# Side-chain replacements in a minibinder against a putative lyase

The target is a putative lyase from Euryarchaeota.

Target sequence: MPEGSPSPQRIQAEEDARRRTVRGLIKLLQSRHLDERWKAAEALERVGDATAVQPLIDALNDPFVDVSWIAAKTLGTIGNGRAYDPLLKALSSEEKWLRIGAAIGLGRLGDPRAVPALIEKMKDRDALVRKHAAWALGRLGDKSALEVLKEATKDPDRRVRESAGEALARLEAAS

Starting binder: MTKLERFDITAKVHIEFFEANGPDDEDIELNIAFMEDFYKKHLKGNKEALEILEDFKKKLEALR

Backbone model:
Amino acid sequence: MPEGSPSPQRIQAEEDARRRTVRGLIKLLQSRHLDERWKAAEALERVGDATAVQPLIDALNDPFVDVSWIAAKTLGTIGNGRAYDPLLKALSSEEKWLRIGAAIGLGRLGDPRAVPALIEKMKDRDALVRKHAAWALGRLGDKSALEVLKEATKDPDRRVRESAGEALARLEAAS
Amino acid sequence: MTKLERFDITAKVHIEFFEANGPDDEDIELNIAFMEDFYKKHLKGNKEALEILEDFKKKLEALR
């Protein structure tokens, strides 16, 4: 056998252990303790799968934005299409950190349907929302964002200018 | 739970998690920005909160 090729039994045992870990983290998303909910949302970014998607969607409504913005970011990393509509809604939240998390999540999810909404968020009052909307537009790769990104290279916030420049480079390189 | 107590717990939990799980640069930047915003919004002028914030930033930056 080639060295480093795990047996089918070892692969199954590792997958069973991961599934148990994910189930435990899903339970912690329901904890009454803020720190446990936060840790669970963050840890699910590293090990989560489709079974965590609905619990993380529910966590977008956590009373503490500490948790909900991480849930939005994590949903994008998991990459399941069920997160699209909840993340799009979160992008218009009154909570700026939830809008930031949603912009990150939509960029990671990779669904180009988010492009028009992210273009609108280039006008957001908060510079971190604009920064991450620019990043997400670059990630999504739709050239309809070229004009708004060019204007954002003149944004008053340095972080927005940098993110817009990087996004432009990505869009232009994809030509 | 007071705003200061929430802030202190959040700082400790984030430091502990990232010391164990190794953050990337984005994790560091976003978490510092979050804690700065919390301080500015709820705790501006609080000396103990400022000490917590500065310790938090120092410890996260050390993980780069």

All structures and binding outcomes here are computed predictions, not experimental measurements.

## p.His14Phe

Problem. In the starting binder, our first incumbent, His14 on helix 1 packs against and hydrogen-bonds to target Trp38. Does p.His14Phe improve predicted affinity?

Solution. No, predicted affinity is poorer, and the incumbent stays until a candidate beats it. Phenylalanine still meets Trp38, but the hydrogen bond goes, as does binder Phe18's contact with that tryptophan. The larger ring may crowd its neighbour.

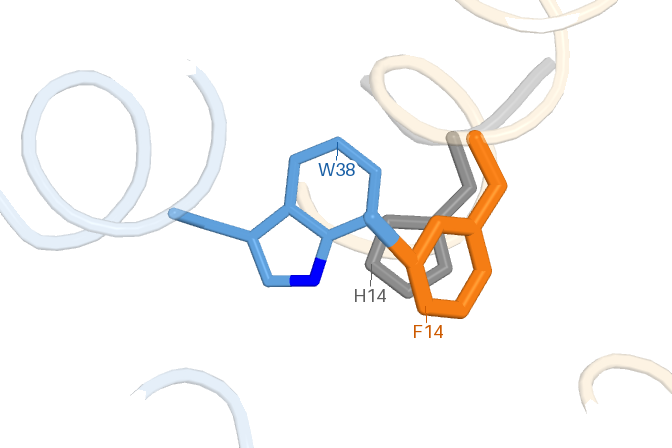
p.His14Phe beside target Trp38, with the old side chain gray, the new one orange and target residues blue. Here and below, any dashes link polar atoms that lie close in one sampled model; the text counts only contacts that most of the models share.

## p.Phe18Gln

Problem. Binder Phe18 rests against target Trp38. Does modelled binding drop with p.Phe18Gln?

Solution. Yes, it drops. Glutamine finds no steady partner, and Trp38 loses binder His14's hydrogen bond and Phe17's packing. Phe18 probably holds this aromatic cluster together.

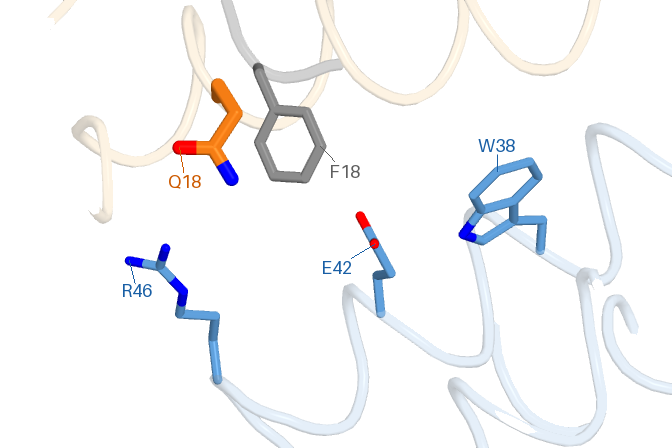
p.Phe18Gln with target Trp38, Glu42 and Arg46.

## p.Phe34Asp

Problem. On binder helix 2, Phe34 contacts target Val65, Asp66, Trp69 and Trp97. Characterise the predicted effect of p.Phe34Asp.

Solution. Very unfavourable: predicted binding suffers greatly. The candidate cannot be placed reliably, so its contacts are unknown. A carboxylate presumably suits neither the hydrophobic patch nor the acidic Asp66.

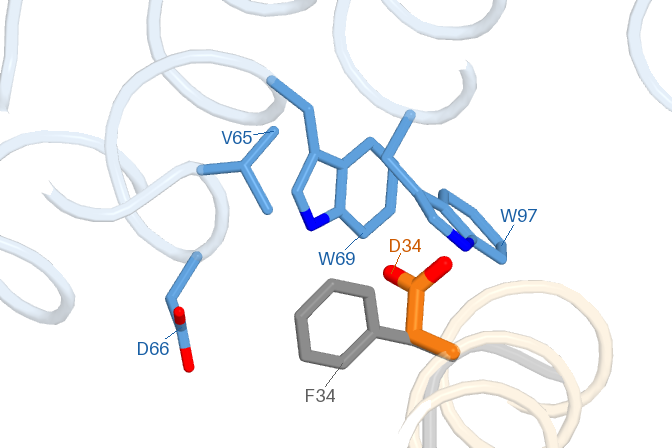
p.Phe34Asp overlaid on the incumbent's pose, with target Val65, Asp66, Trp69 and Trp97.

## p.Val13Gln

Problem. Val13, on binder helix 1, touches target Asp35, Trp38 and Lys39. Does p.Val13Gln retain less predicted affinity than the incumbent?

Solution. No, it retains about the same, and is not kept. Glutamine leaves Trp38, keeps the other two contacts and hydrogen-bonds to Lys39, possibly an even trade.

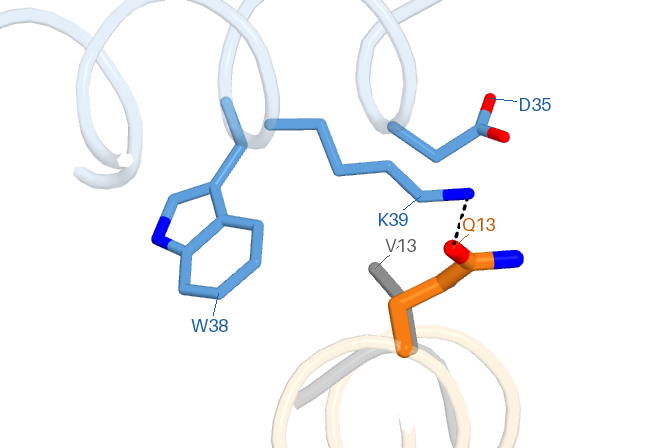
p.Val13Gln with target Asp35, Trp38 and Lys39.

## p.Phe18Ile

Problem. With p.Phe18Ile, an aliphatic side chain replaces the ring against target Trp38. Does this weaken or strengthen the modelled association?

Solution. It weakens it. Like glutamine, isoleucine makes no lasting contact, and Trp38 again loses binder His14's hydrogen bond and Phe17's packing. Hydrophobicity seems insufficient without the ring's reach.

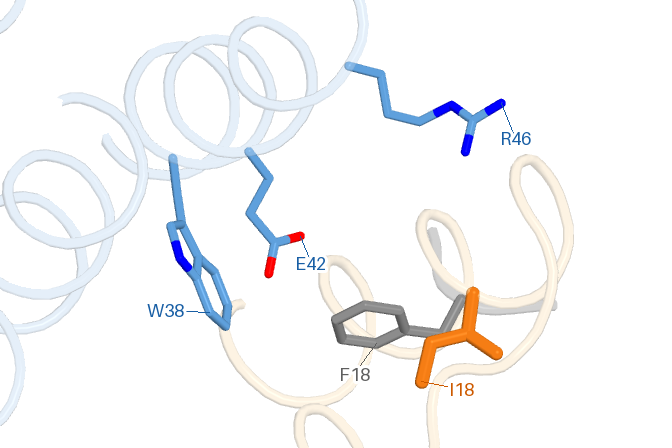
p.Phe18Ile with target Trp38, Glu42 and Arg46.

## p.Asp37Ile

Problem. Asp37, on binder helix 2, forms a salt bridge with target Lys96 and a hydrogen bond with Trp97, packing against both. Is p.Asp37Ile predicted to bind more strongly or weakly?

Solution. Far more weakly. Isoleucine keeps only the packing against Trp97. Losing both polar interactions likely explains the cost.

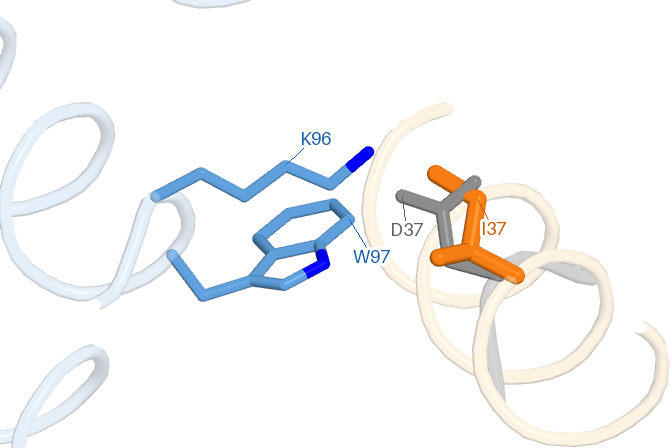
p.Asp37Ile with target Lys96 and Trp97.

## p.Gly22Tyr

Problem. Gly22, in a binder loop, only grazes target Arg46. Does p.Gly22Tyr give better computed affinity?

Solution. No, it is about equal, so glycine stays. Tyr22 makes a backbone hydrogen bond to Arg46, and binder Asn21 gains packing there. The new ring finds no target partner, which may be why little changes.

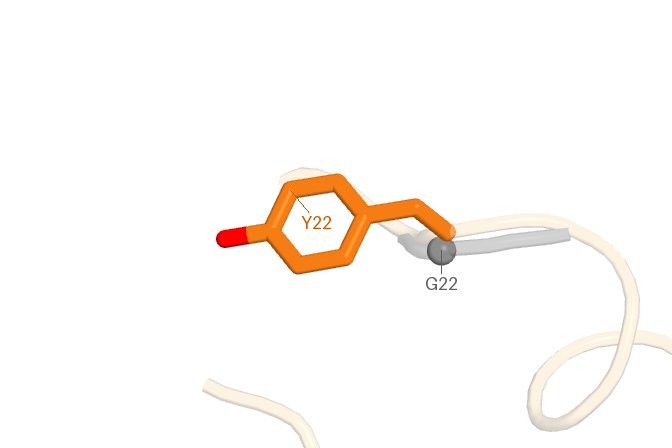
p.Gly22Tyr, with no target residue near enough to draw.

## p.Arg6Phe

Problem. Arg6, on binder helix 1, lies against target Leu34 and Phe64 and forms a salt bridge with Asp66. Does predicted binding drop with p.Arg6Phe?

Solution. Yes, sharply. Only the Leu34 contact survives. Arginine apparently supplies both reach and a charge to match Asp66, a combination phenylalanine lacks.

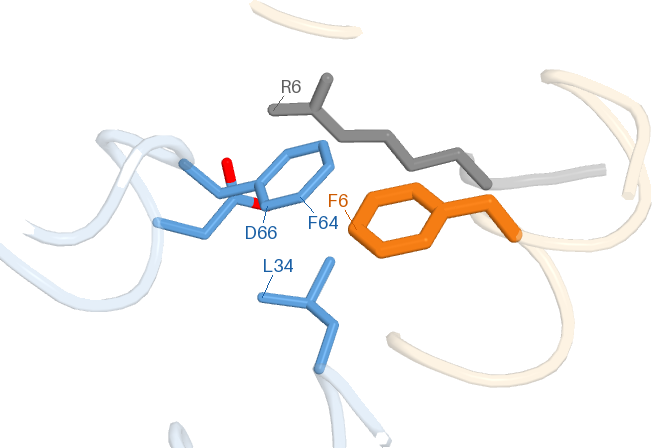
p.Arg6Phe with target Leu34, Phe64 and Asp66.

## p.Leu30Ile

Problem. Leu30, on binder helix 2, nestles among target Trp69, Trp97 and Ile104. How does p.Leu30Ile affect modelled binding?

Solution. Very unfavourably. Isoleucine keeps both tryptophans but exchanges Ile104 for target His132, while binder Phe18 loses target Trp38. Branching nearer the backbone may spoil a close fit.

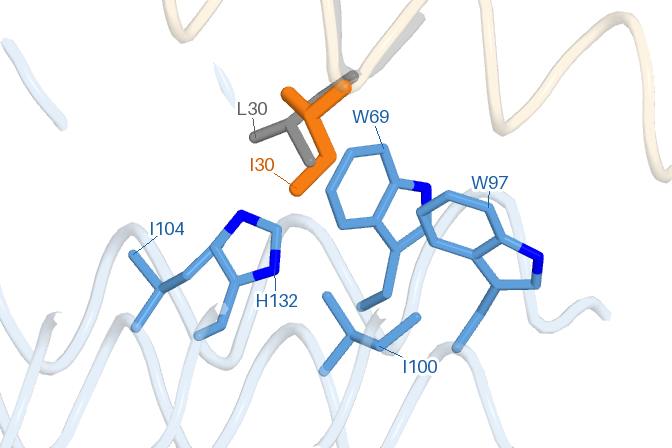
p.Leu30Ile with target Trp69, Trp97, Ile104 and His132.

## p.His14Glu

Problem. Binder His14 offers target Trp38 packing and a hydrogen bond. Does p.His14Glu retain less predicted affinity?

Solution. Yes, much less. Glutamate preserves both interactions but sits near the like-charged target Glu42, and binder Phe17 and Phe18 both lose Trp38. Repulsion plausibly unsettles the cluster.

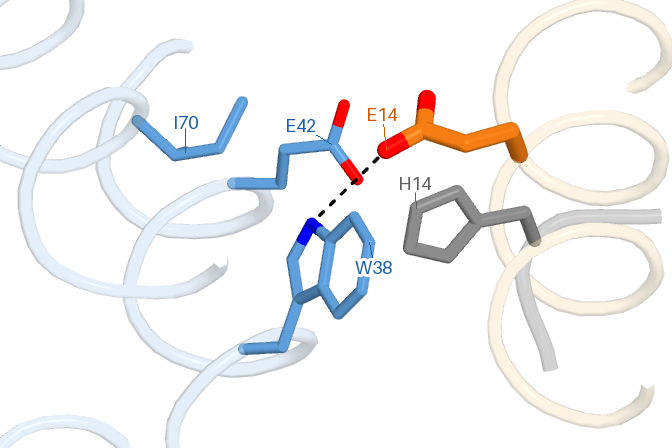
p.His14Glu with target Trp38, Glu42 and Ile70.

## p.Phe17Glu

Problem. Phe17, on binder helix 1, spans target Trp38, Glu42, Ala43 and Arg46. Does p.Phe17Glu weaken or strengthen the computed association?

Solution. It weakens it. Glutamate still touches Trp38 and Glu42 and forms a salt bridge with Arg46, but leaves Ala43, and binder Phe18 loses Trp38. The charge pair seems not to repay the lost aromatic packing.

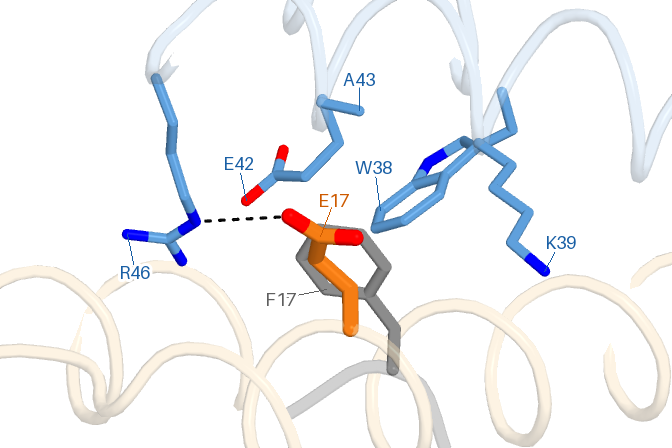
p.Phe17Glu with target Trp38, Glu42, Ala43 and Arg46.

## p.Arg6Asn

Problem. Binder Arg6 reaches target Leu34, Phe64 and Asp66. Is p.Arg6Asn expected to be a stronger or weaker binder?

Solution. Weaker. Asparagine merely brushes Leu34, and binder Leu30 loses target Trp97. A short, neutral side chain probably cannot replace the salt bridge. The contacts do not explain why phenylalanine fares worse still.

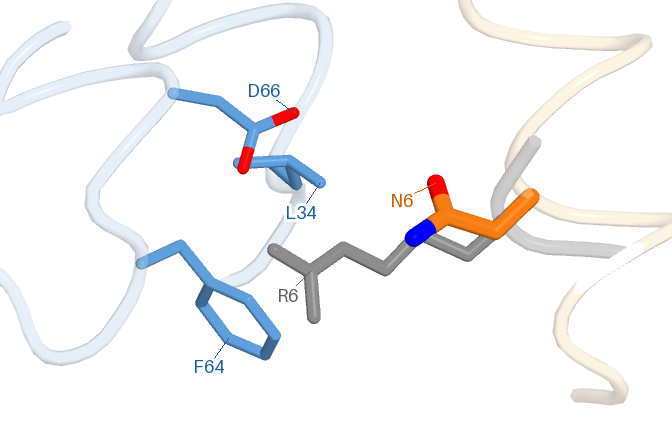
p.Arg6Asn with target Leu34, Phe64 and Asp66.

## p.Leu30Phe

Problem. Binder Leu30 fits against target Trp69, Trp97 and Ile104. Does p.Leu30Phe give better predicted affinity?

Solution. No, far poorer. The ring gains target His132 and Trp135 but leaves Trp97, while binder Val13 and Phe17 both lose target Trp38. As with isoleucine, a changed shape here appears to disturb the other helix.

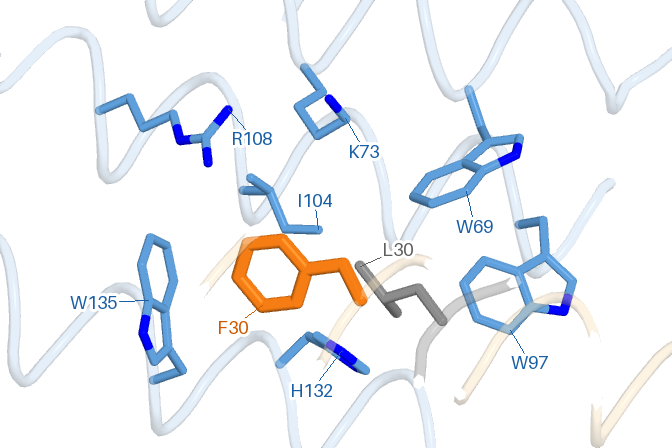
p.Leu30Phe with target Trp69, Trp97, Ile104, His132 and Trp135.

## p.Arg6Tyr

Problem. Binder Arg6 pairs with target Asp66 while touching Leu34 and Phe64. Does modelled binding drop with p.Arg6Tyr?

Solution. Yes, it drops. Tyrosine contacts Leu34 and hydrogen-bonds to Asp66, but misses Phe64. Its hydroxyl may partly stand in for the salt bridge, making the loss smaller than with phenylalanine.

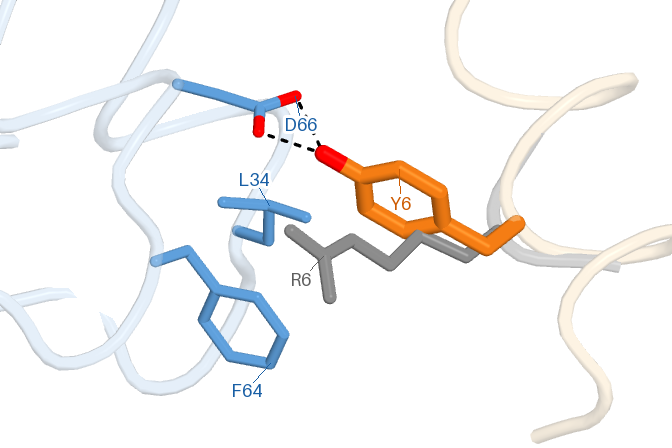
p.Arg6Tyr with target Leu34, Phe64 and Asp66.

## p.Val13Ala

Problem. Binder Val13 sits against target Asp35, Trp38 and Lys39. Characterise the predicted effect of p.Val13Ala.

Solution. Favourable: predicted binding improves, and this candidate becomes the incumbent. Alanine keeps Asp35 and Lys39, and binder Ile9 gains Asp35. However, binder His14 loses its hydrogen bond to Trp38, and binder Arg6 leaves target Leu34. A smaller side chain may let the helix settle better, though the contacts alone do not explain the gain.

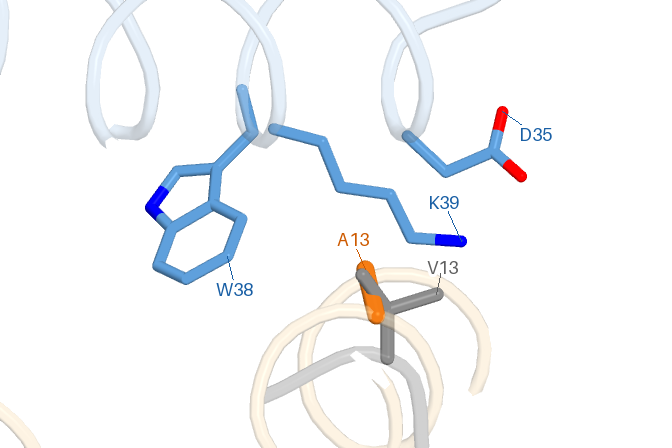
p.Val13Ala with target Asp35, Trp38 and Lys39.

## p.Asn21Ile

Problem. In the new incumbent, Asn21 ends helix 1 and scarcely meets target Arg46. Does adding p.Asn21Ile leave less computed affinity?

Solution. No, about the same, so asparagine stays. Isoleucine packs against Arg46, but binder Gly22 loses its backbone hydrogen bond to that residue. The two changes may cancel.

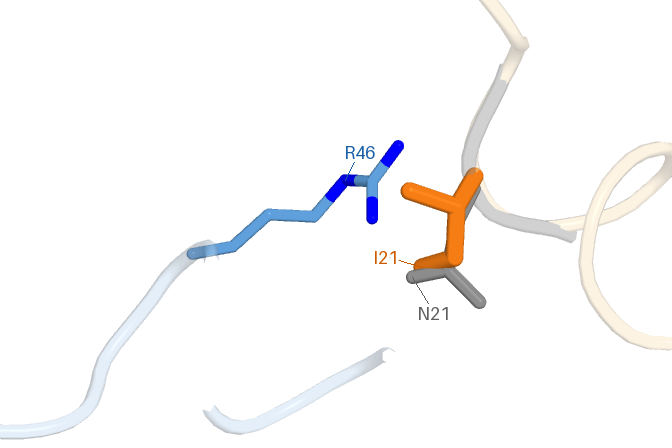
p.Asn21Ile with target Arg46.

## p.His14Ile

Problem. Binder His14 now touches target Trp38 without a hydrogen bond. Does p.His14Ile weaken or strengthen the modelled association?

Solution. It strengthens it, and the replacement joins Ala13 in the incumbent. Isoleucine keeps the Trp38 contact, and binder Thr10 gains target Asp66. With no hydrogen bond left to lose, a compact hydrophobic residue may fit well, avoiding phenylalanine's bulk and glutamate's charge. Those two are tested only alongside Val13, so the comparison is imperfect.

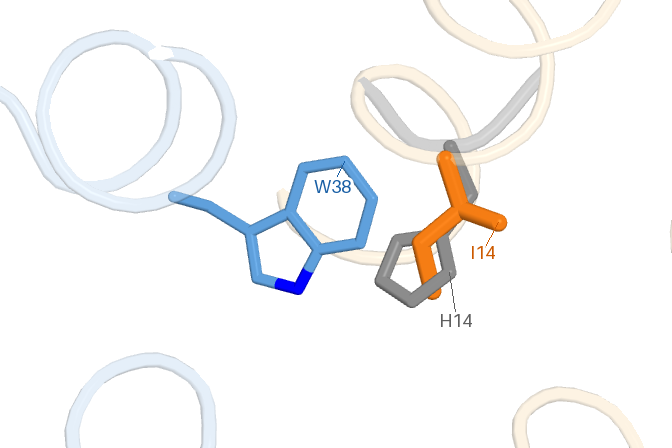
p.His14Ile with target Trp38.

## p.Glu26Gln

Problem. Glu26, on binder helix 2, forms a salt bridge with target Arg108. Is p.Glu26Gln predicted to be a stronger or weaker binder?

Solution. Neither: it is about on par, and glutamate stays. Glutamine hydrogen-bonds to Arg108, suggesting that a neutral polar partner suffices.

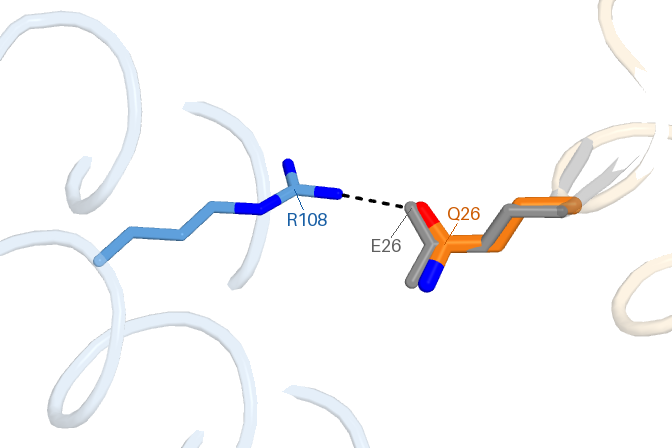
p.Glu26Gln with target Arg108.

## p.Val13Ala/p.His14Ile

The best design overall carries p.Val13Ala/p.His14Ile. It is predicted to bind far better than the start, and its interface is modelled with confidence.

Final binder: MTKLERFDITAKAIIEFFEANGPDDEDIELNIAFMEDFYKKHLKGNKEALEILEDFKKKLEALR

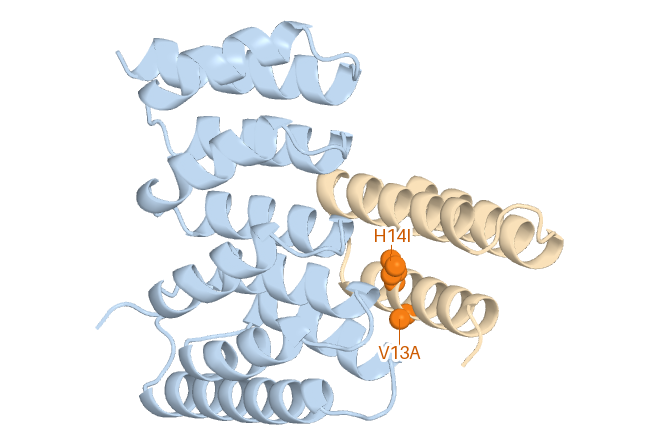
The final complex, with the target pale blue, the binder pale orange and the p.Val13Ala/p.His14Ile side chains as orange spheres.

## What this target wants from a binder

On binder helix 1, the predictions favour the long, positive Arg6 for target Asp66 and Phe64, and aromatic rings at positions 17 and 18 around target Trp38 and Glu42. Between them, they prefer a small alanine at 13, accompanied by a compact, hydrophobic isoleucine at 14.

On helix 2, they favour leucine's particular shape at 30 against target Trp69 and Ile104, phenylalanine at 34 against target Val65, Trp69 and Trp97, and aspartate at 37 for target Lys96 and Trp97. Binder positions 21, 22 and 26 each tolerate the one replacement tried, without gain.

The predictions argue against acids at binder positions 14, 17 and 34, phenylalanine at 14 or 30, isoleucine at 30, and giving up either the ring at 18 or the salt bridges at 6 and 37.